Q: Which surface of the target, nucleoside-diphosphate kinase from Aphidius gifuensis, does this antibody Fv cover?

Target: MAENGKMTVSENNNKEKTLIMVKPDGVQRGLVGKIIQRYEEKGFKLVAIKMVWPTEELVKKHYAYHSEQPFFPALVKYICSGPVVAMVWEGFNAVKTGRIMLGTHTDFAPGTIRGDFCAHQIEKNITHGSHDLEAAKMEIKLWFSDKEIMNWTSWAEKWIYQ

Starting design: VH: QVQLVQSGAEVKKPGASVKLSCKASGYTSKNSHVHWVRQAPGQSLEWLGWINPDNGVTQYSQKFQDRVTITRDTSARTSYMELSSLRSGDTAVYFCARTEFRNSNTLKDYWGKGTLVTVSS VL: DIQMTQSPDSLAVSLGERATINCKSSQSLLSDESNGDLLAWYQQKPGQPPKVLIYWASNRASGVPDRFSASGSGTDFTLTISSLQAADVAVYYCHQRGPRLRTFGQGTKVEIK

The two are predicted to dock like this:
């Protein structure tokens, strides 16, 4: 319950979580380690990771908002085409910052993950990141059980946050 | 062609609920969502939510998520939208709509004629 | 949270002349999963339900005449009627169809001057 405060409990901490996923093309290209390195270098804490070959059911739930689009069957086929690496990263502003680090579908700025590793004008863009806080909450619950999310304390936290 | 037939006008008191129906006649594509959109007199269109009638998955507008429920009856080819805790600001015409993509890149859009819901004391 | 702001609120154009309507979103409408922005344009005449004109920012829907065209990307979008006809008198809405919240602009009324 917020009382005229500037932040809610859900937004005010270094505990914000986001889903970052390496798509099948990112896995095939051997980019998993490089992507993990980018998020650790930024100071985010890894709290869950697994490699999974997703089912059509899981992918259809993940992308349900696209299910009426003509590209949806191809999208499902693409994400189901091989293993993915799903990850949960925790830190200040993790959702927004996590997406900025990925770059956009059409602005492949050097220094972003997609800008450094994707050729322009490709549909297979190696990664997914949660779009906003509500998407992050839903996506994390879809891909991970509560037991798979690790509640651990990093010694480095004092060096990253005040 | 596909027609969306909506239930008739409703008059309700504040605090009541209303349940509107939208029945599809004719052939519809798989995974075509049924959207619900309302328009108060003289106002812009306002999206309430959608349902995928093939699997029952829904998404609701953040503004309405606590008061709206969208369901379907697959055998009757009918979607329902229920809005609870009505207030005078809910007076509007309520539309259902479907968007279908045919022949890979041709969009067809189908709208019901709308159902007027009047909320008055 | 996504606001869709249209300009102008109303527009009077002579028959056969060009009508231009602008739409601005408060957030980018680019989709990571498609090449097109998730923006549509709708036409609504009095007493009728809306009719889609444009989807994916620039694609004409089935049965929409060639005089309707649209462009734009990211946050800025434009609908153009190249030669206004009497049948085009209507209110026009932009509509974002992104992964969350499906919002409409406030509408632009197009009239014959």
């Amino acid at each position: 319950m917020a009382e005229n405060g500037k932040m809610t409990v859900s937004e005010n901490n270094n505990k914000e979580k986001t889903l970052i996923m390496v798509k099948p093309d990112g896995v095939q290209r051997g980019l998993v380690g490089k992507i993990i390195q980018r998020y650790e270098e930024k100071g985010f804490k890894l709290v869950a990771i697994k490699m999974v070959w997703p089912t059509e059911e899981l992918v259809k739930k993940h992308y349900a908002y696209h299910s009426e689009q003509p590209f949806f069957p191809a999208l499902v086929k693409y994400i189901c085409s091989g293993p993915v690496v799903a990850m949960v990263w925790e830190g200040f502003n993790a959702v927004k910052t996590g997406r900025i680090m990925l770059g956009t579908h059409t602005d492949f700025a050097p220094g972003t993950i997609r800008g450094d590793f994707c050729a322009h004008q490709i549909e297979k863009n190696i990664t997914h990141g949660s779009h906003d806080l509500e998407a992050a909450k839903m996506e994390i619950k879809l891909w991970f059980s509560d037991k798979e999310i690790m509640n651990w304390t990093s010694w480095a936290e004092k060096w990253i946050y005040q | 062609q596909v027609q969306l037939v909506q239930s008739g006008a409703e008059v309700k008191k504040p605090g009541a609920s209303v349940k509107l129906s939208c029945k599809a006649s004719g052939y519809t594509s798989k995974n075509s969502h049924v959207h619900w959109v309302r328009q108060a007199p003289g106002q812009s269109l306002e999206w309430l939510g959608w349902i995928n009638p093939d699997n029952g998955v829904t998404q609701y507008s953040q503004k309405f998520q606590d008061r709206v429920t969208i369901t379907r009856d697959t055998s009757a080819r009918t979607s329902y939208m229920e809005l609870s805790s009505l207030r005078s600001g809910d007076t509007a015409v309520y539309f259902c709509a479907r968007t279908e993509f045919r022949n890979s890149n041709t969009l067809k859009d189908y709208w019901g004629k709308g159902t007027l819901v009047t909320v008055s004391s | 949270d996504i606001q869709m702001t249209q300009s102008p609120d109303s527009l009077a154009v002579s028959l056969g002349e060009r009508a231009t309507i602008n739409c601005k979103s408060s957030q980018s409408l680019l989709s990571d999963e498609s090449n097109g922005d998730l923006l549509a344009w709708y036409q609504q005449k009095p007493g009728q339900p809306p009719k889609v004109l444009i989807y994916w920012a620039s694609n004409r829907a089935s049965g929409v005449p060639d005089r309707f065209s649209a462009s734009g990307s990211g946050t800025d979008f434009t609908l153009t009627i190249s030669s206004l006809q009497a049948a085009d008198v209507a209110v026009y809405y932009c509509h974002q169809r992104g992964p969350r919240l499906r919002t409409f602009g406030q509408g632009t009324k197009v009239e014959i001057k």

A: It covers the target's stretch from Tyr63 to Leu75, a basic spot at Arg99 and Arg114, and the region from His131 to Glu134. Numbering is sequential along each chain. All structures and binding effects here are model predictions, so experiments might show something different.

Q: The first trial is heavy F101S + light L38H. Heavy Phe101 lies against target Glu68, Gln69 and Pro70, while light Leu38 grazes His66 and Gln69. What happens?

A: Predicted binding is about the same, so the starting design remains the parent. Heavy Ser101 makes only faint contact, but light Ser31 gains a backbone hydrogen bond to target His105. Gains and losses may cancel.

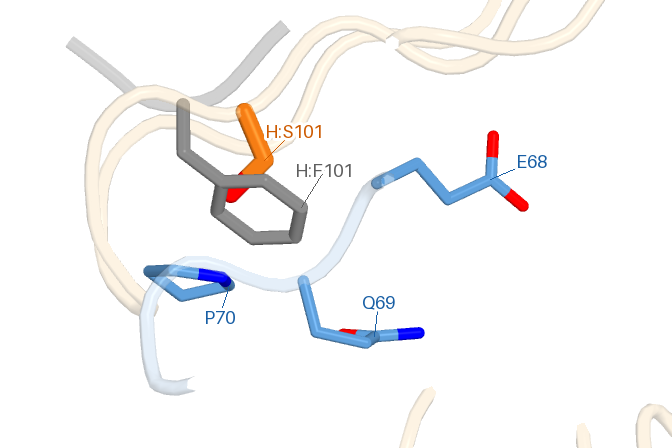
Heavy F101S beside target Glu68, Gln69 and Pro70, with the old side chain gray, the new one orange and the target blue. Here and below, any dashes link polar atoms that lie close in one sampled model; some don't hold up in repeat predictions, and the text doesn't count them.

Q: What about light D32Y? This CDR-L1 aspartate forms salt bridges with target Arg99 and Arg114, and a backbone hydrogen bond with Asn125.

A: It is expected to reduce affinity and is dropped. Tyrosine keeps the backbone bond, hydrogen-bonds to target Arg99 and meets Thr104 and His105. Both salt bridges vanish, however, and a neutral ring probably cannot replace a carboxylate between two arginines.

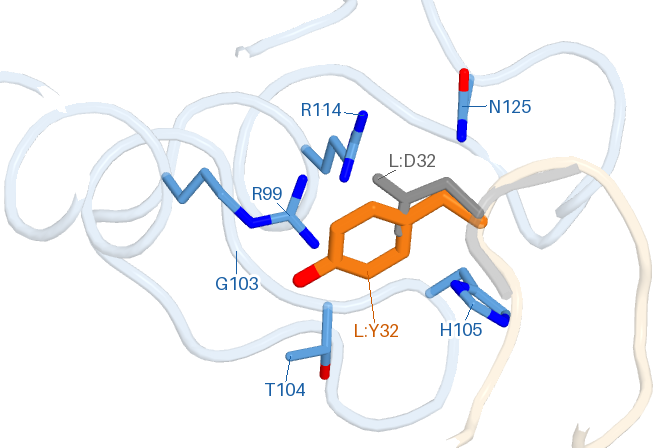
Light D32Y among target Arg99, His105, Arg114 and Asn125.

Q: In heavy V57A + light S31Q, the valine brushes target Ala64 and the serine brushes His66. How does that fare?

A: The prediction hardly moves, and the parent stays. Light Gln31 rests against target His66 and light Leu30 gains a backbone hydrogen bond to His131, while heavy Ala57 has no lasting contact. These small exchanges seem to balance.

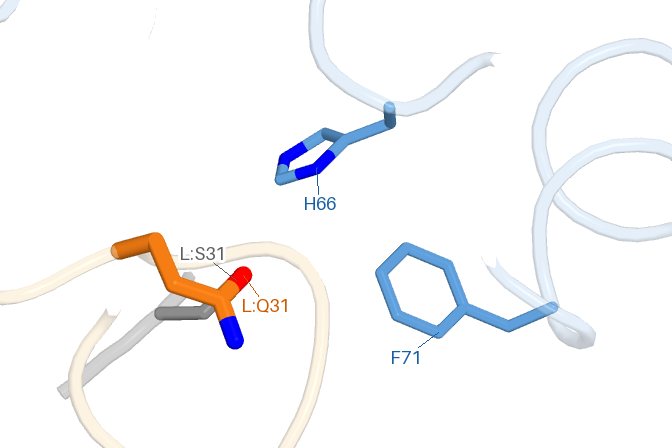
Light S31Q near target His66 and Phe71.

Q: Take light N35G + L101R. Asn35 in CDR-L1 just reaches target Glu123, and Leu101 in CDR-L3 has no steady partner.

A: This pair comes out ahead in the prediction and becomes the parent. Light Arg101 forms a salt bridge with target Glu134, and light Gly35 skims His105 and Ile122. The new charge pair is a plausible cause, though neither mutation appears alone.

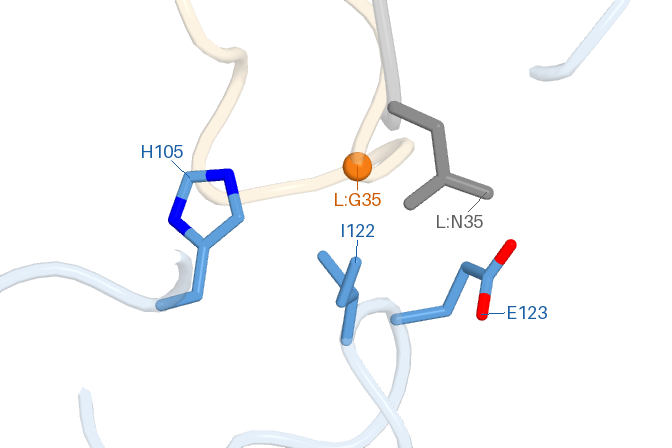
Light N35G near target His105, Ile122 and Glu123.

Q: And heavy N31T + W50F? Asn31 lightly touches target Ser67 and Glu68, and Trp50 in CDR-H2 sits against Ala64 and Tyr65.

A: Predicted binding is weaker, so the parent stands. Heavy Thr31 touches much what asparagine does, but heavy Phe50 has no steady contact, and light Arg100 loses target Ala135. The smaller ring may fail to span the gap, although the threonine could contribute.

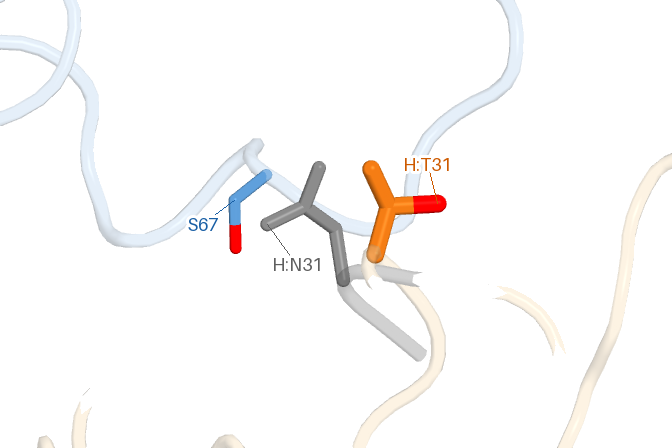
Heavy N31T beside target Ser67.

Q: Heavy Asn52, also in CDR-H2, only grazes target Ser67. What does N52V do?

A: It is expected to enhance affinity and is carried forward. Valine itself merely brushes target Ala64 and Ser67. Yet heavy Asn31 now meets Phe72, heavy Val57 meets Ala64, and light Arg102 hydrogen-bonds to the Tyr65 backbone, while heavy His33 loses a backbone bond to Glu68. The benefit may be indirect, through how the surrounding loops settle.

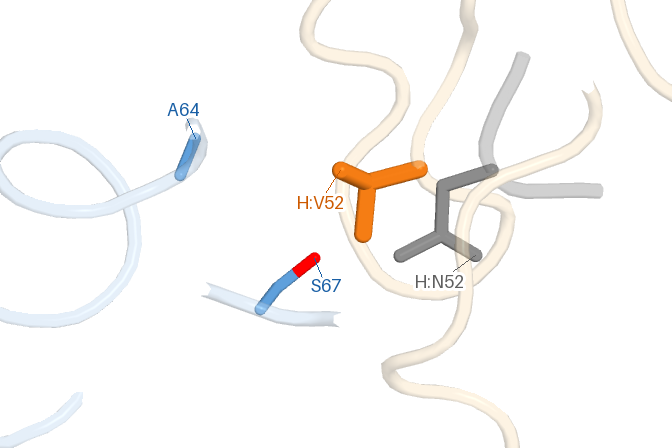
Heavy N52V next to target Ala64 and Ser67.

Q: How about light P99M, where the CDR-L3 proline nestles against target Tyr65 and His131?

A: It is predicted to be tolerated, with no gain, and is not kept. Methionine touches both residues more loosely, while heavy Phe101 picks up target Glu68. Proline's close fit appears dispensable.

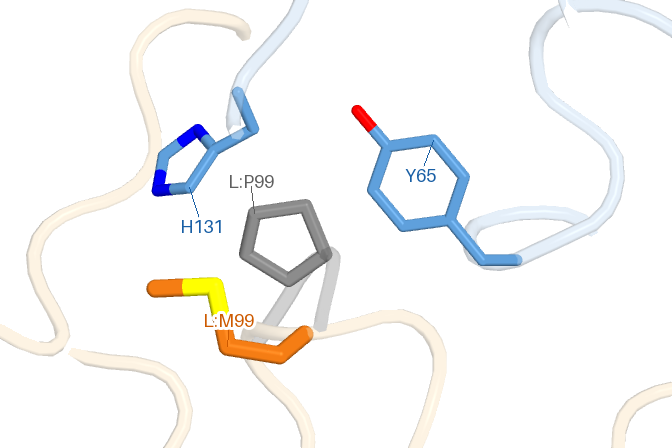
Light P99M with target Tyr65 and His131.

Q: Heavy F101Y + light P99L replaces that same proline, along with the CDR-H3 ring lying on target Gln69 and Pro70. What is the result?

A: It scores level with the parent, which stays. Heavy Tyr101 adds target Glu68, light Leu99 keeps His131 but loses Tyr65, and light Gln27 hydrogen-bonds to His131. Both positions seem accommodating.

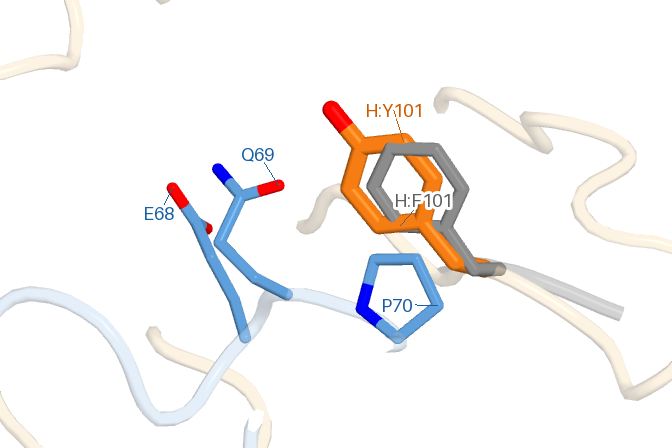
Heavy F101Y against target Glu68, Gln69 and Pro70.

Q: Consider heavy S32L + light S31D. The heavy serine skims target Ser67 and Glu68, and the light one skims His66, Phe71 and His105.

A: Predicted affinity is essentially unchanged, and neither mutation is adopted. Light Asp31 hydrogen-bonds to target His66, light Glu33 gains a salt bridge with Lys23, and heavy Leu32 leans on Glu68. Heavy Asn31, however, loses its hold on Ser67 and Phe72, perhaps offsetting those gains.

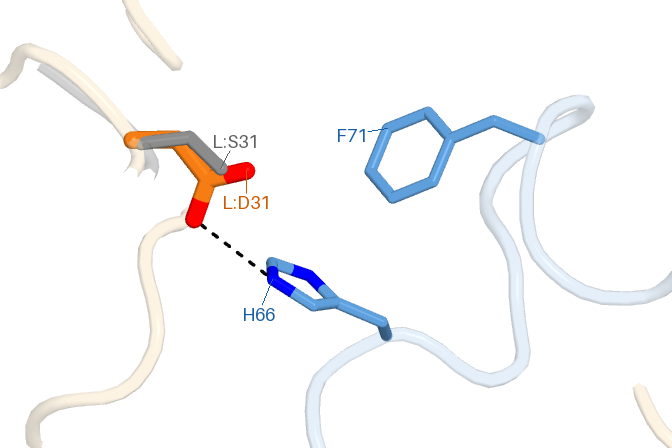
Light S31D near target His66 and Phe71.

Q: What of heavy V52D + light D32W? The valine sits lightly by target Ala64 and Ser67, and the aspartate pairs with Arg99 and Arg114.

A: The pair scores far below the parent and is discarded. The prediction cannot place the antibody reliably, so new contacts cannot be described. Tryptophan removes the charge facing the arginines, and heavy Asp52 may put a charge where little can satisfy it, but their effects cannot be separated.

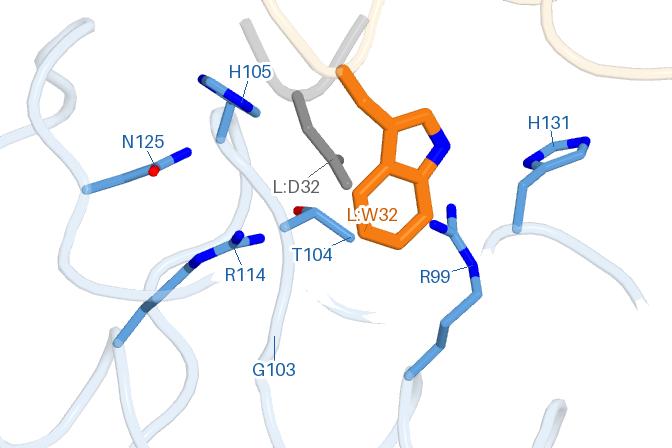
Light D32W with target Arg99, His105, Arg114 and Asn125.

Q: Light Gly35 makes glancing contact with target His105 and Ile122. How does G35E compare?

A: It comes out even in the prediction, so glycine stays. The glutamate lies near the like charge of target Glu123, but light Ser31 gains a hydrogen bond to His66 and light Glu33 meets Phe71. Any repulsion may be mild or compensated.

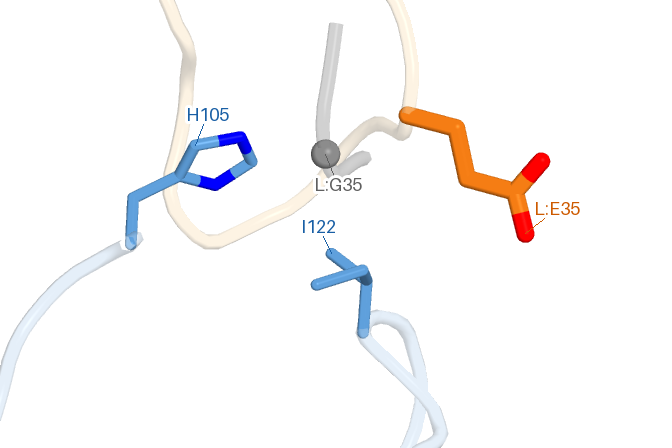
Light G35E beside target His105 and Ile122.

Q: In heavy F101L + light D32T, the ring covers target Gln69 and Pro70, and the aspartate binds Arg99, Arg114 and Asn125. What follows?

A: The combination is predicted to be damaging and is set aside. Heavy Leu101 retains only target Pro70. Light Thr32 touches His105 but loses the salt bridges and backbone bond, and light Leu30 loses target Thr106. The missing charge is the likelier cause, given the result for light D32Y alone.

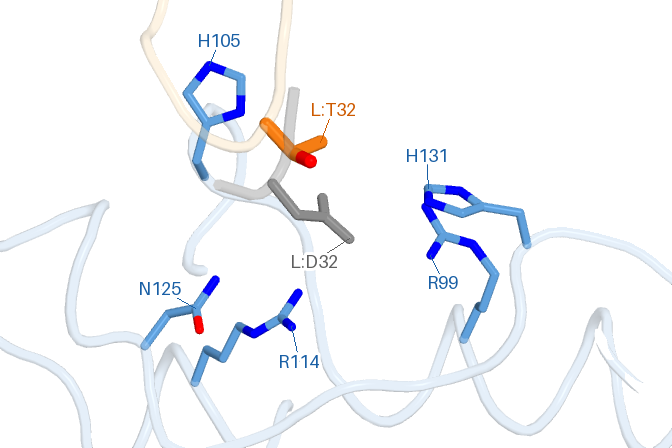
Light D32T among target Arg99, His105, Arg114 and Asn125.

Q: Now heavy N31D + F101W. Asn31 has a backbone hydrogen bond to target Ser67 and touches Phe72, while Phe101 rests on Gln69 and Pro70.

A: Predicted binding holds steady, as does the parent. Heavy Asp31 keeps that bond and adds a salt bridge with target Lys60, and heavy Trp101 lies across Pro70 and Pro73. An exposed salt bridge may offer little, since water already satisfies both charges.

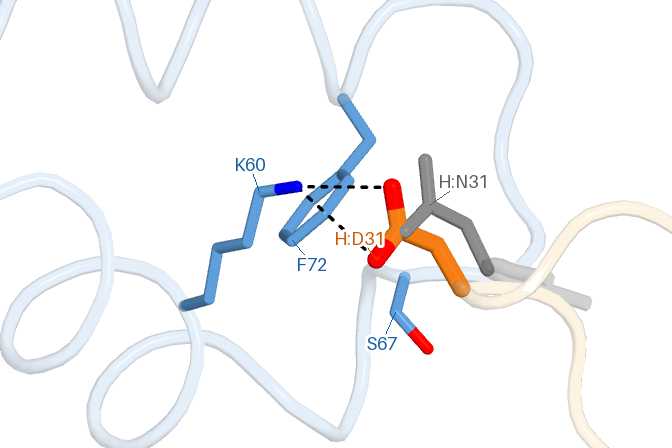
Heavy N31D with target Lys60, Ser67 and Phe72.

Q: What about heavy V52T + light S31A? The valine brushes target Ala64 and Ser67, and the serine brushes His66, Phe71 and His105.

A: This falls behind in the prediction and is not kept. Heavy Thr52 makes the same faint contacts, and light Ala31 loses only a slight touch on target Phe71, so contacts explain little. A preference for a nonpolar residue at heavy 52 would fit the asparagine, aspartate and threonine results, but the alanine may matter too.

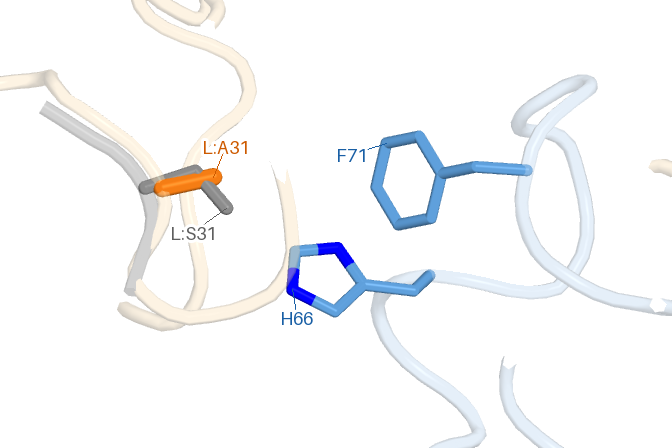
Light S31A near target His66 and Phe71.

Q: Heavy His33 in CDR-H1 hydrogen-bonds to target Ser67, Glu68 and the Ala64 backbone, and lies against Tyr65. What does H33Q do?

A: It is predicted to be neutral, leaving the parent in place. Glutamine bonds to target Ser67 and the backbones of Ala64 and Tyr65, and still touches Glu68. Its amide apparently takes over much of the ring's polar role.

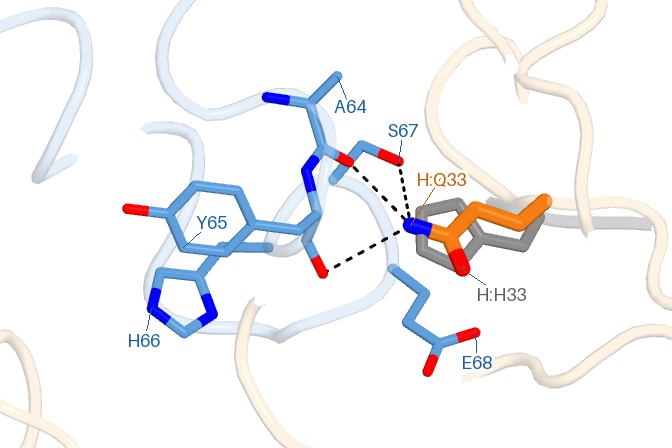
Heavy H33Q along target Ala64 to Glu68.

Q: Heavy T106E + light S31D changes a CDR-H3 threonine with no steady target contact and the serine skimming target His66, Phe71 and His105. How does it do?

A: Predicted binding is stronger, and this becomes the parent. Light Asp31 again hydrogen-bonds to target His66, and light Glu33 again pairs with Lys23, this time without heavy Asn31 losing its contacts. Heavy Glu106 has no steady partner but could act through overall charge or loop shape, so the credit remains uncertain.

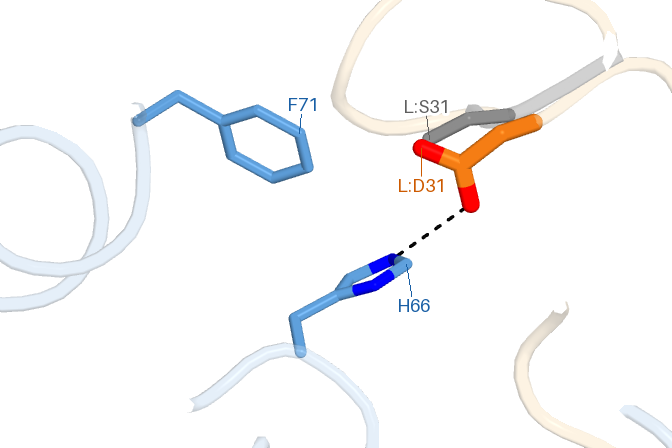
Light S31D beside target His66 and Phe71.

Q: On this parent, light Asp32 still binds target Arg99, Arg114 and Asn125. What does light D32Y do here?

A: It scores below the parent and is rejected. Tyrosine lies against target Arg99, Thr104 and His105, with a backbone hydrogen bond to His105. The salt bridges are lost again, and the neighboring light Asp31 apparently cannot stand in.

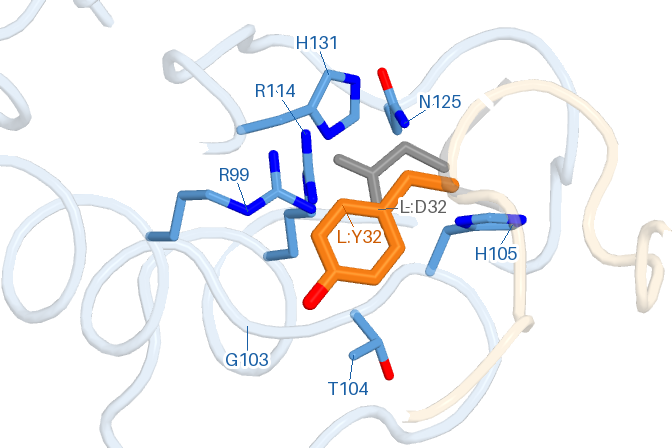
Light D32Y with target Arg99, Thr104, His105 and Arg114.

Q: Which design is best overall?

A: It is the one carrying heavy N52V + T106E and light S31D + N35G + L101R. It scores far above the starting design, with a confidently predicted interface.

Final design: VH: QVQLVQSGAEVKKPGASVKLSCKASGYTSKNSHVHWVRQAPGQSLEWLGWIVPDNGVTQYSQKFQDRVTITRDTSARTSYMELSSLRSGDTAVYFCARTEFRNSNELKDYWGKGTLVTVSS VL: DIQMTQSPDSLAVSLGERATINCKSSQSLLDDESGGDLLAWYQQKPGQPPKVLIYWASNRASGVPDRFSASGSGTDFTLTISSLQAADVAVYYCHQRGPRRRTFGQGTKVEIK

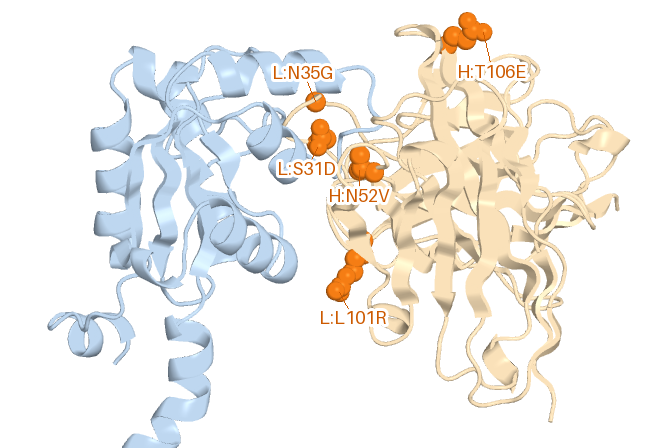
The final complex, with the target pale blue, the binder pale orange and side chains that differ from the start as orange spheres.

Q: What does this target want from a binder?

A: The predictions most clearly favor aspartate at light 32, facing target Arg99 and Arg114. Beside it, they favor an acidic CDR-L1, with light Asp31 bonding to His66 and light Glu33 pairing with Lys23. A basic CDR-L3 suits the target's acids, with light Arg101 at Glu134 and light Arg97 and Arg102 at Glu68, though of these only Arg101 comes from a trial, and in a pair.

On the heavy chain, they favor a hydrogen-bonding histidine or glutamine at 33, nonpolar valine at 52, and probably the large ring of Trp50 against target Ala64 and Tyr65. Heavy 101 and light 99 accept varied side chains. The predictions argue against removing the charge at light 32 and, less firmly, against shrinking heavy 50 or making heavy 52 polar.